Nanobody substitutions against the ABM domain-containing protein from Entotheonella

A phenylalanine held in a loop, with a glycine just before it, is the most distinctive feature of the site described here. It belongs to the ABM domain-containing protein from Entotheonella, and the binder set against it is a nanobody. Structures and outcomes alike are computed; nothing here is an experimental result.

Target sequence: MAVRIIVTMDAVPGKRDALAEAFNAICPEVEQEPGCQQYEMHQSLAHPNRLVLLEKWDDEASLKVHQERMSERRANGFNADDYRAERWVERFVD

Starting nanobody sequence: QVQLQESGGGLVQAGGSLRLSCAASGNTSRLYIMGWYRQAPGKEREFVAAIFKSGSTNYADSVKGRFTISRDNAKNTVYLQMNSLKPEDTAVYYCASNYGFYWGQGTQVTVSS

Predicted complex (target, then binder):
Amino acid sequence: MAVRIIVTMDAVPGKRDALAEAFNAICPEVEQEPGCQQYEMHQSLAHPNRLVLLEKWDDEASLKVHQERMSERRANGFNADDYRAERWVERFVD
Amino acid sequence: QVQLQESGGGLVQAGGSLRLSCAASGNTSRLYIMGWYRQAPGKEREFVAAIFKSGSTNYADSVKGRFTISRDNAKNTVYLQMNSLKPEDTAVYYCASNYGFYWGQGTQVTVSS
């Protein structure tokens, strides 16, 4: 069953461009991962400091593989936490 | 596909300098972040420095003030200027891009006391 994930983030003041740049370095590669239907960063028009990551995965298994790859990216220096003040996640299974 | 090729490694006395280069070839339009990692014998690979397409940089604390990363986007080449080298900087240095999606083969840096 497909899994949709919506990750909403508010950047630390002054760090919105750094947060966006961190995700720009990975989004095109994640889009090529097995089972990735969508992995796109969006900016709120009304709240320029707010970014929304839209994810969709073929199933739980493909999402799990992605999460393992994200752990590797963090070990190699990917770090959104330094640039992000708030984060909330919504998960939908279809 | 992307290929990363390091060069510039070698032997140097403590206090000396070396400049590493990493040339990227292939489909290089997606190289959003490039960086250097190093691995000493018996240790885990560790982050050294990274540079984004924008020119923003990050450094490990152990190399701040001594190492400078730079990037020539027209040549798809990243450089690591290593100054004030110490024996503990001895390692194989790897170029990587996009947080380790692509890796070079490594170049040896040896710093003698």

Numbering runs sequentially along each chain, so the nanobody positions do not follow an antibody numbering scheme. The phenylalanine is target F78, beside G77 and N76. Next to this loop lies a helical surface with small residues (A18, A22, A25), the larger I26, and two acids, E21 and E29. Y83 sits on another helix at the edge of the site.

In the starting model, Y99 in CDR3 of the nanobody lies against target A25, I26, R73, N76, G77 and F78, and its backbone hydrogen-bonds to N76. Its CDR3 neighbors N98 and F101 both meet E29, N98 with a hydrogen bond. In CDR1, Y32 rests on N24, A25 and P28, while I33 covers A25. In CDR2, F52 lies on E21 and S54 hydrogen-bonds to the same acid. The framework residue Y37 reaches the backbone of N76. Each candidate below is compared with the current lead, which at first is this starting design.

The first candidate, Y99->A in CDR3, ranks far worse than the current lead. The tyrosine spans the helix and the F78 loop, and the model finds no dependable placement for the alanine. A likely reason is size: a methyl group cannot fill the space of an aromatic ring. The starting design stays in the lead.

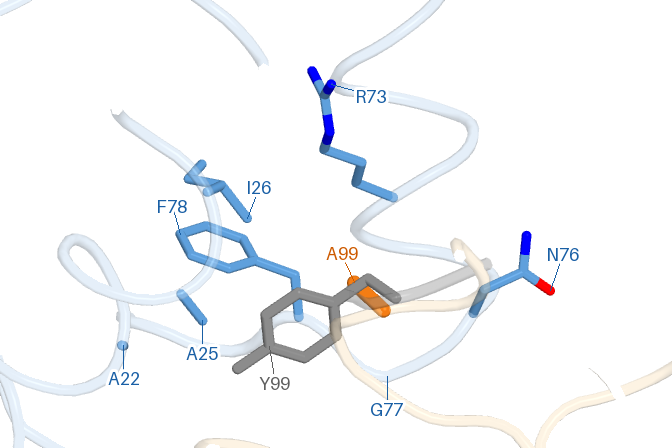
Close-up of Y99->A, with the old side chain in gray, the new one in orange and target residues A22, A25, I26, R73, N76, G77 and F78 in blue. In every panel, a dashed line is a polar contact in that particular model; a bond that most other predictions lack is treated as absent in the text.

The next candidate combines F52->E in CDR2 with Y99->H and F101->L in CDR3, and it is predicted to destabilize the complex strongly. F52 and F101 lie on target acids, E21 and E29, while Y99 covers the F78 loop. None of the replacements has a contact that can be read with confidence. Glutamate facing E21 probably adds charge repulsion, but the three changes cannot be separated. The lead does not change.

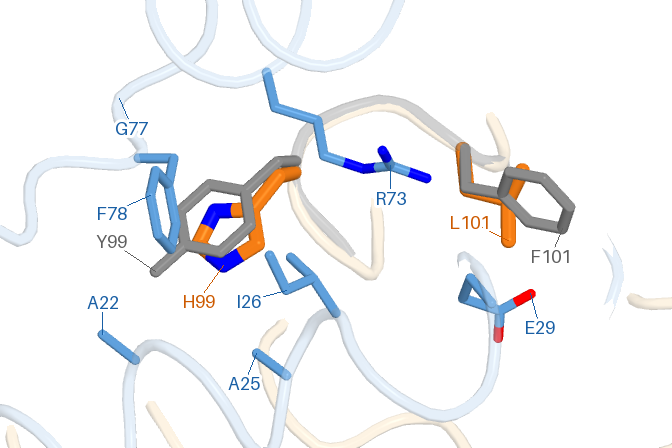
Close-up of Y99->H and F101->L, with the variant laid onto the earlier design's pose and target residues A22, A25, I26, E29, R73, G77 and F78 drawn.

With F52->R, Y99->L and F101->H, predicted affinity is far lower than the current lead's. Arginine has a charge that could suit E21, yet the model gives no reliable contact for it, or for the other two. Any benefit at position 52 may be masked by the loss of the aromatic ring at 99, though the combination cannot show this. The starting design is kept.

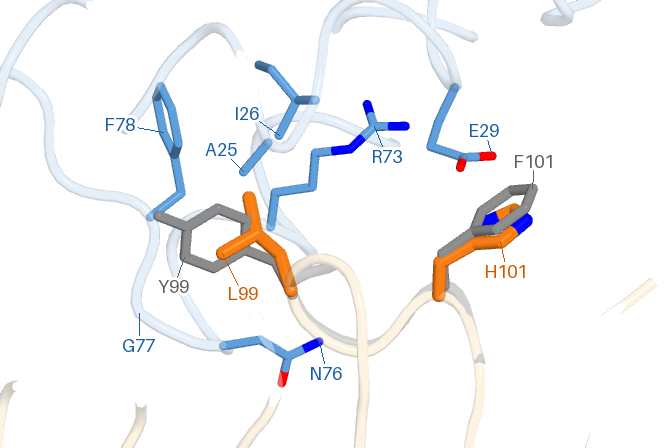
Close-up of Y99->L and F101->H, with the variant laid onto the earlier design's pose and target residues A25, I26, E29, R73, N76, G77 and F78 drawn.

A single CDR1 substitution, Y32->L, ranks worse than the current lead. Y32 lies across target N24, A25 and P28, a patch of mixed polarity. Leucine is greasy but has neither the ring nor the hydroxyl, which may be why its position is no longer well defined in the model. The starting design remains the reference.

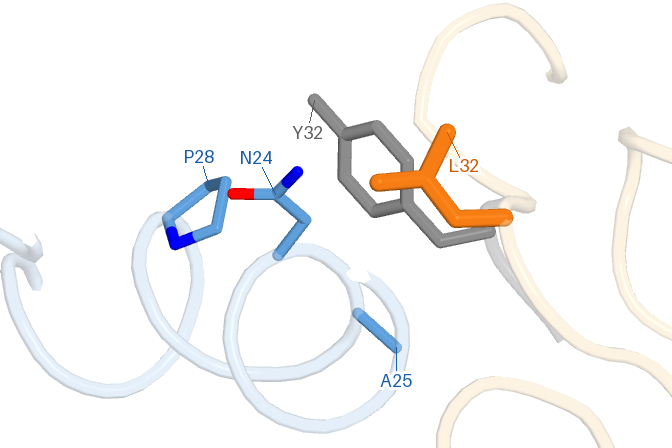
Close-up of Y32->L, with target residues N24, A25 and P28 drawn.

For the candidate with I33->Y in CDR1, S54->F in CDR2 and N98->Y in CDR3, the predicted effect is strongly negative. Before the change, I33 covers A25, S54 hydrogen-bonds to E21 and N98 hydrogen-bonds to E29. All three positions receive a bulky aromatic residue, and none is placed with confidence. Crowding is a plausible cause, but which position is responsible stays open. The lead is unchanged.

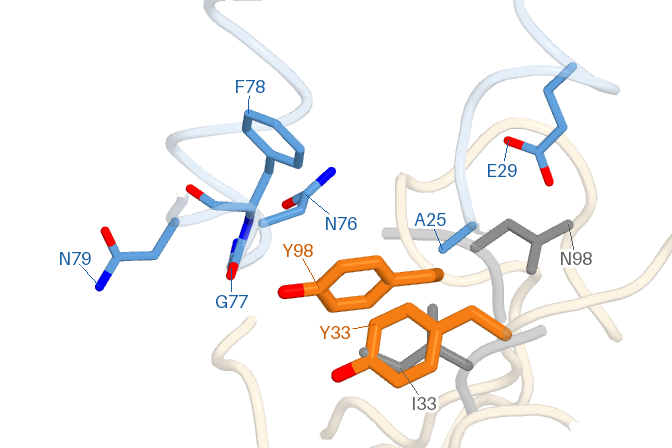
Close-up of N98->Y and I33->Y, with target residues A25, E29, N76, G77, F78 and N79 drawn.

The candidate K53->R, in CDR2, ranks better than the current lead and replaces it. The lysine has no steady contact with the target, and the arginine only grazes E21. Elsewhere, nanobody R30 forms a salt bridge with target E31, and N98 trades its contacts with E29 for packing on A25 and a hydrogen bond to the backbone of A25. Y99 no longer touches R73. Both residues at 53 are positively charged, so charge alone does not explain the gain; the rearranged contacts nearby may contribute. The new lead carries R53.

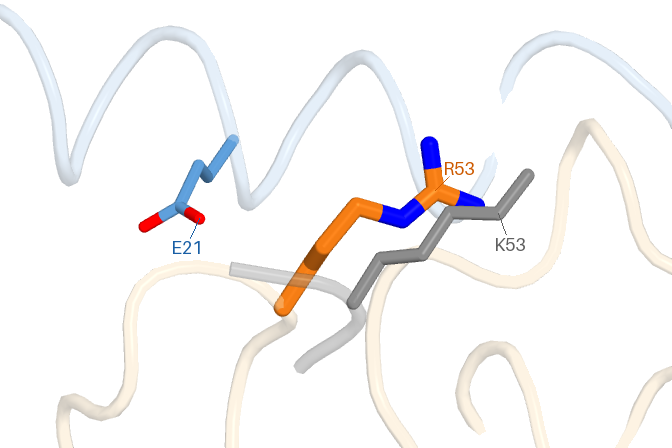
Close-up of K53->R, with target residue E21 drawn.

On this new lead, the CDR2 substitution N58->G is expected to reduce affinity by a large margin. N58 has only a marginal contact with target Y83, so the lost contact looks too small to account for the result. Glycine removes the side chain entirely and makes the loop more flexible, which may matter more, but the contacts do not settle it. N58 is retained.

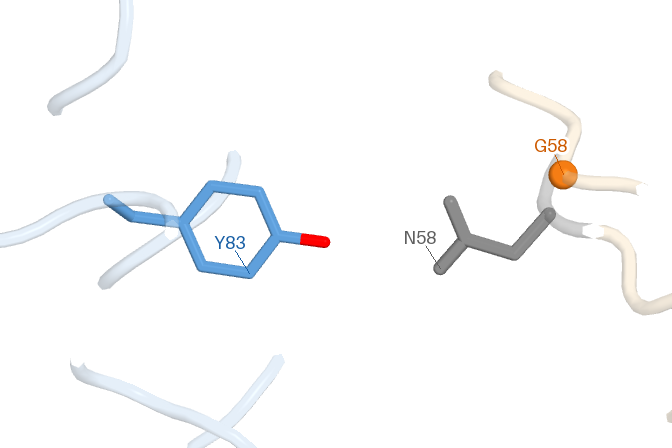
Close-up of N58->G, with target residue Y83 drawn.

Next comes F52->L alone, also in CDR2, and it ranks far worse. F52 lies on target E21 and A22 in the lead, and the model does not hold the leucine in any trustworthy arrangement. Leucine is smaller and has no ring, so it probably covers this surface less well when its surroundings stay the same. The lead keeps F52.

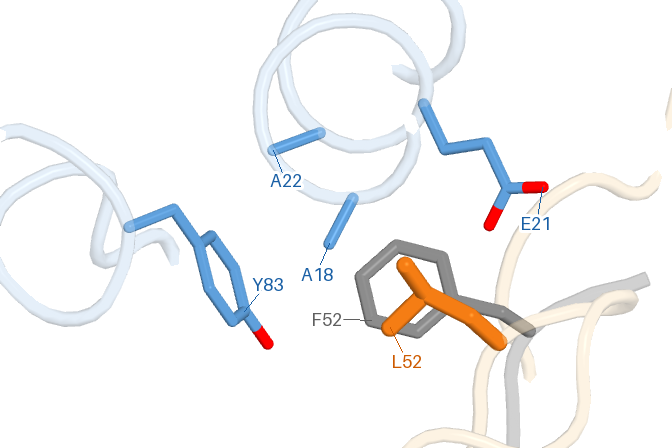
Close-up of F52->L, with target residues A18, E21, A22 and Y83 drawn.

The following candidate joins I33->V in CDR1 with F52->L and S56->V in CDR2; predicted affinity is far higher, and it becomes the new lead. V33 still covers A25. L52 now reaches A18, E21 and Y83, and V56, replacing a serine with no steady contact, meets A18 and Y83 too. Y32 gains E21, and the framework residue F47 comes to rest on N76 and G77. Some contacts are given up: the R30 salt bridge with E31 and the N98 hydrogen bond to the backbone of A25. Two nonpolar side chains side by side on A18 and Y83 offer a reasonable explanation. Since F52->L fails alone, its value here seems to depend on at least one of its partners. The lead now carries V33, L52, R53 and V56.

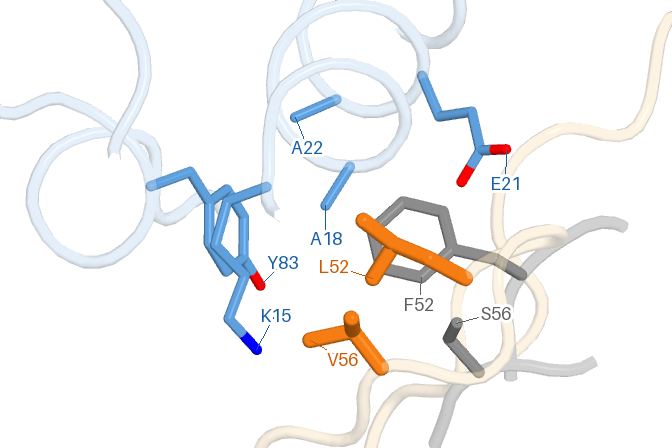
Close-up of F52->L and S56->V, with target residues K15, A18, E21, A22 and Y83 drawn.

Tested on that lead, S54->N and N58->R in CDR2 with F101->L in CDR3 are together predicted to destabilize the complex strongly. Here the model does show contacts. R58 keeps the hydrogen bond to the backbone of G77 and adds a salt bridge with target D82, while L101 still lies on E29. Y99 even gains contact with N76. The clearest loss is at 54, where serine's hydrogen bonds to E21 give way to a faint touch on D17 and A18. That loss may weigh heavily, but the contacts do not fully explain so large a drop. The lead stands.

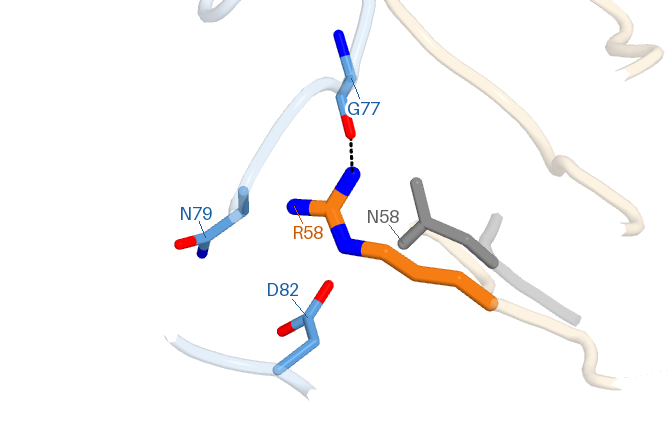
Close-up of N58->R, with target residues G77, N79 and D82 drawn.

Y99->L, now tried by itself, ranks far worse than the current lead. The tyrosine lies on A22, A25, I26, G77 and F78, and leucine has no clear position in its place. Because leucine is also nonpolar and fairly large, the result suggests that greasiness is not enough here and that the aromatic ring matters. Y99 stays.

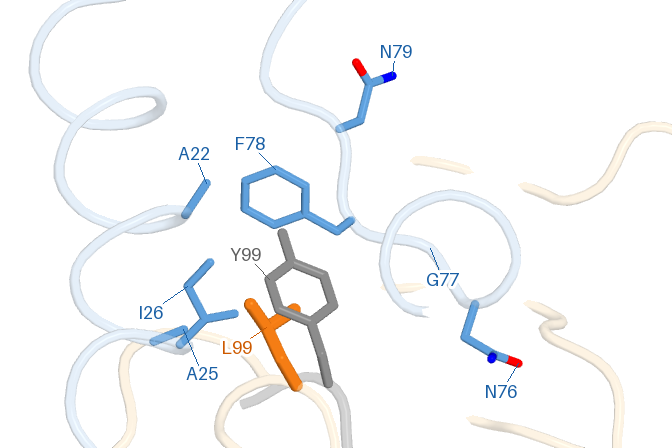
Close-up of Y99->L, with the variant laid onto the earlier design's pose and target residues A22, A25, I26, N76, G77, F78 and N79 drawn.

For S54->R in CDR2 with Y99->N and F101->M in CDR3, the predicted effect is negative and large. S54 hydrogen-bonds to E21 through both its backbone and its side chain, and F101 rests on E29. Neither those contacts nor the ones made by Y99 can be traced confidently in the variant. Asparagine is small and polar, a poor substitute for a ring beside I26 and F78, though the other changes may share the blame. The lead is unchanged.

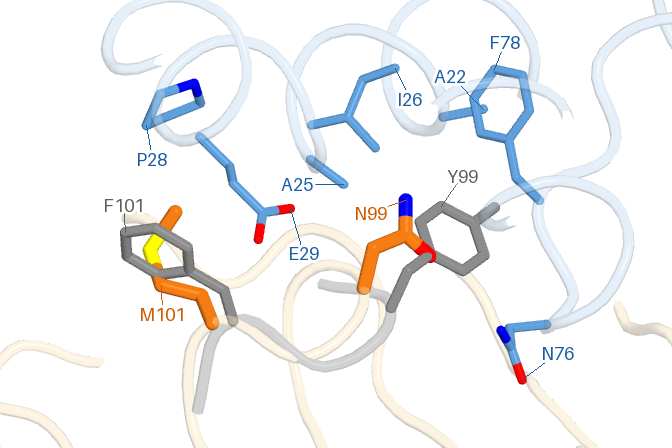
Close-up of Y99->N and F101->M, with the variant laid onto the earlier design's pose and target residues A22, A25, I26, P28, E29, N76 and F78 drawn.

The single substitution Y99->E is expected to reduce affinity greatly. Its surroundings are largely nonpolar, with A22, A25, I26 and F78 all in contact with the tyrosine. Glutamate brings a negative charge and no ring, which probably suits that surface badly, and the model offers no dependable pose. The lead retains its tyrosine.

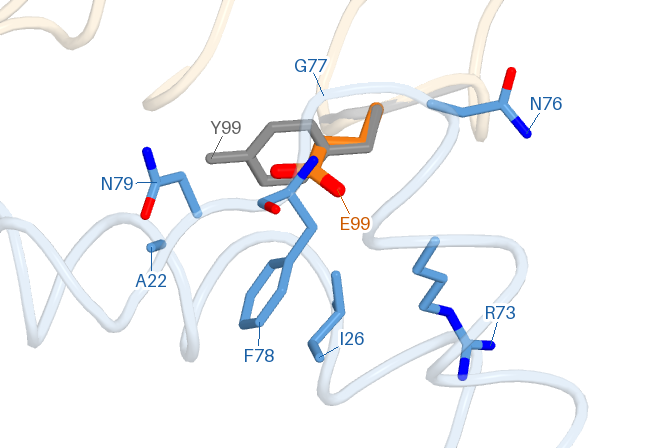
Close-up of Y99->E, with the variant laid onto the earlier design's pose and target residues A22, I26, R73, N76, G77, F78 and N79 drawn.

A candidate with L52->I and S54->D in CDR2 plus Y99->L in CDR3 ranks far worse. L52 covers A18, E21 and Y83, and S54 hydrogen-bonds to E21; no contact of the three new residues can be trusted. Aspartate near E21 likely brings repulsion between like charges. Y99->L is already damaging alone, so this result says little about isoleucine at 52. The lead remains in place.

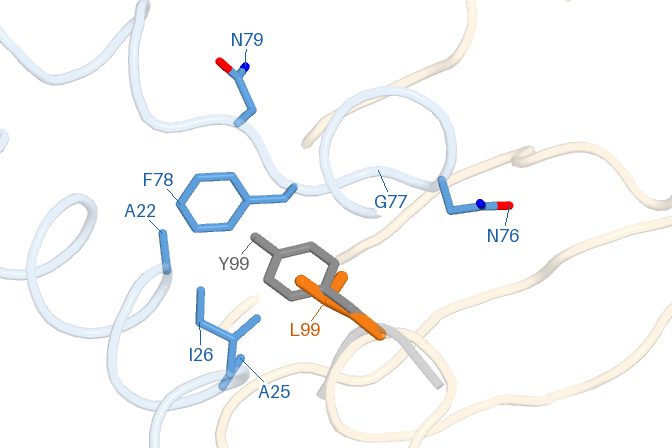
Close-up of Y99->L, with target residues A22, A25, I26, N76, G77, F78 and N79 drawn.

With L52->E, R53->N and N58->D, all in CDR2, predicted affinity is much lower. In the lead, L52 lies on A18, E21 and Y83, R53 packs against E21 and hydrogen-bonds to it through its backbone, and N58 hydrogen-bonds to the backbone of G77. The variant's contacts are too uncertain to read. The set removes a positive charge and adds two negative ones near a site that includes E21, an unfavorable shift in all likelihood, but no single change can be blamed. The lead holds.

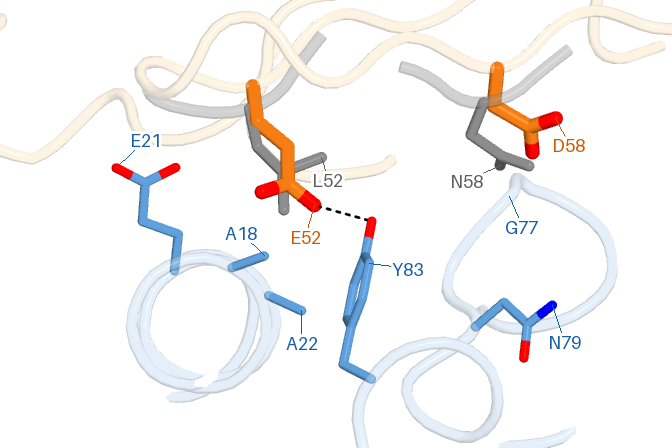
Close-up of L52->E and N58->D, with target residues A18, E21, A22, G77, N79 and Y83 drawn.

V33->K in CDR1, combined with N98->M and Y99->M in CDR3, is predicted to destabilize the complex by a wide margin. V33 and N98 both sit on A25, next to the area covered by Y99. None of the replacements settles into a convincing position. Methionine is flexible and nonpolar but not aromatic, so it probably does not replace tyrosine at 99; lysine's charge at 33 may also be costly. The lead does not move.

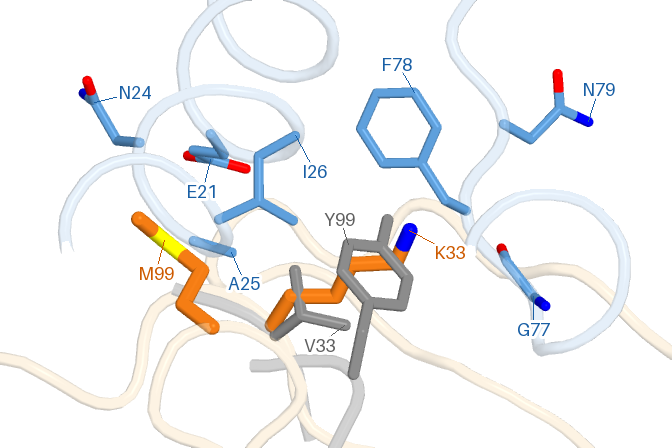
Close-up of Y99->M and V33->K, with the variant laid onto the earlier design's pose and target residues E21, N24, A25, I26, G77, F78 and N79 drawn.

The candidate Y32->Q, N58->S and N98->E, spread over all three CDRs, ranks far worse than the current lead. Y32 lies on E21, N24 and A25, N58 holds the backbone of G77, and N98 meets A25. No reliable replacement contacts appear. Glutamine lacks the ring of Y32, and glutamate adds negative charge to a surface that already contains acids; either could hurt, but the effects are not separated. The lead is kept.

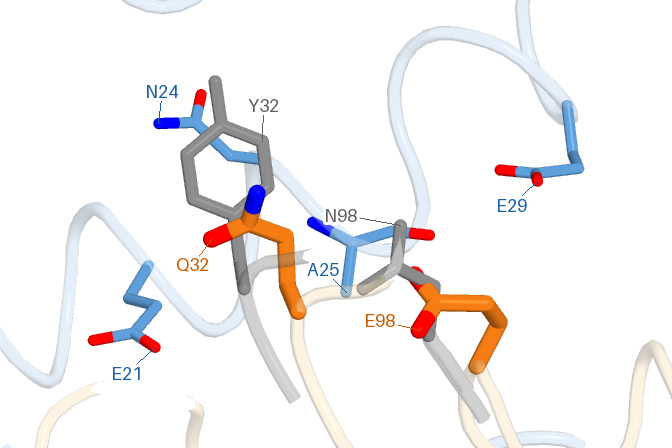
Close-up of Y32->Q and N98->E, with target residues E21, N24, A25 and E29 drawn.

When Y32->F in CDR1 is joined by L52->N and N58->D in CDR2, the predicted effect is again strongly negative. Phenylalanine keeps the ring at 32 and loses only the hydroxyl. Asparagine at 52 is a larger change in character, placing a polar side chain where leucine meets A18 and Y83, and may be the costlier one. With no confident contacts, that remains a guess. The lead is the same as before.

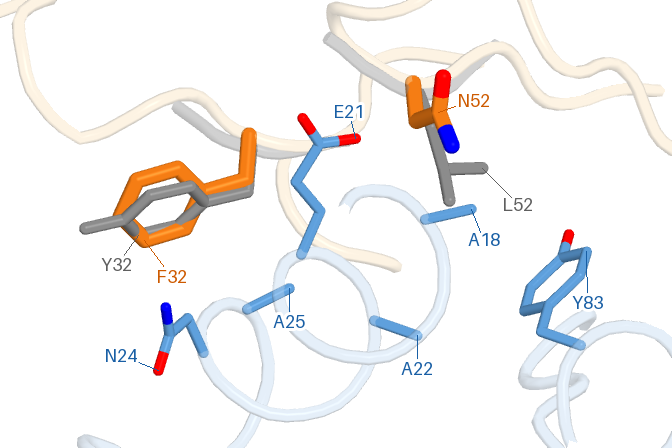
Close-up of Y32->F and L52->N, with the variant laid onto the earlier design's pose and target residues A18, E21, A22, N24, A25 and Y83 drawn.

V33->H, a single change in CDR1, ranks worse than the current lead. Valine packs on A25, whereas histidine only brushes A25 and N76. Y99 gains packing on N76 and a backbone hydrogen bond to it, but F47 loses N76 and G77, and V56 loses A18. Histidine is bulkier and more polar than valine, so it probably fits less well beside the small alanine. The lead is not replaced.

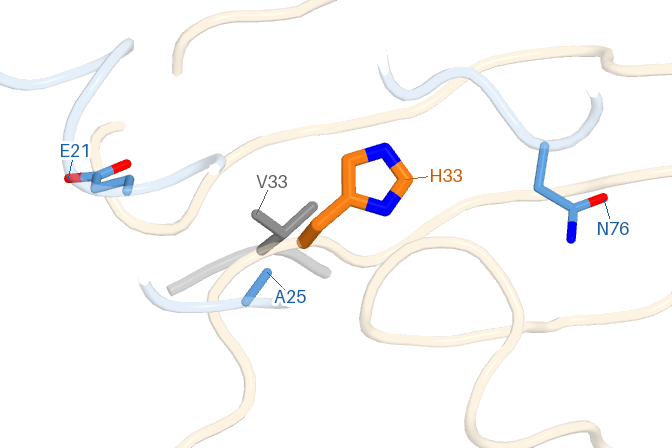
Close-up of V33->H, with target residues E21, A25 and N76 drawn.

The best design overall is therefore the one with I33->V, F52->L, K53->R and S56->V relative to the start. It ranks far better than the starting design, and its modelled interface is held with moderate confidence.

Final nanobody sequence: QVQLQESGGGLVQAGGSLRLSCAASGNTSRLYVMGWYRQAPGKEREFVAAILRSGVTNYADSVKGRFTISRDNAKNTVYLQMNSLKPEDTAVYYCASNYGFYWGQGTQVTVSS

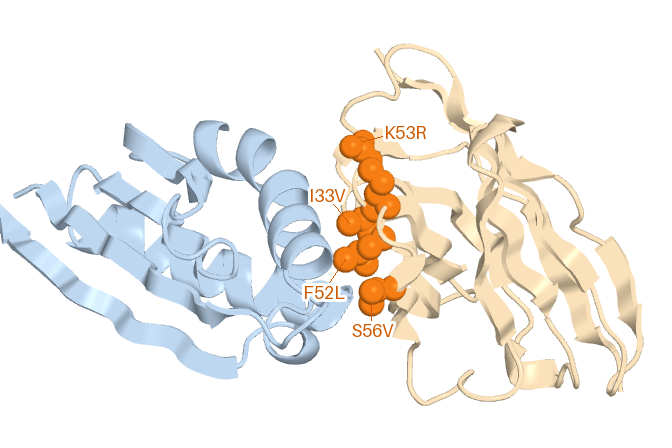
The whole final complex, with the target in pale blue, the binder in pale orange and the side chains that differ from the start shown as orange spheres.

What this target wants, as far as the predictions favor anything, is an aromatic anchor at the F78 loop and a compact nonpolar patch beside it. Tyrosine at 99 is the firmest lesson: alanine, leucine and glutamate each fail badly alone, and histidine, asparagine and methionine fail in combinations. Phenylalanine is untested there, so the role of the hydroxyl is unknown.

Over A18, E21 and Y83, the predictions favor leucine at 52 together with valine at 56 and valine at 33. These should be treated as a set, since leucine at 52 fails without the two valines and neither valine is tested alone. Position 33 has room for a small aliphatic residue on A25; histidine is worse there, and tyrosine and lysine appear only in failed combinations.

Near the acid E21, arginine at 53 is favored over lysine, although the reason is not clear. Serine at 54 hydrogen-bonds to E21 and is best kept, but its replacements were always tested alongside other changes. The same caution applies to N98, which meets A25, and to F101, which rests on E29. Tyrosine at 32 is preferred to leucine, while its other replacements are not isolated. Asparagine at 58 reaches the backbone of G77; glycine is clearly unfavorable there, and serine, aspartate and arginine are seen only in losing groups. Y37 and F47 also contribute contacts but were never varied.

The things to avoid are trimming or charging the side chain at 99, placing a bulky or polar residue at 33, and emptying position 58. Adding negative charge close to E21 and E29 is also a poor bet, though at the positions nearest those acids the evidence comes only from combined changes.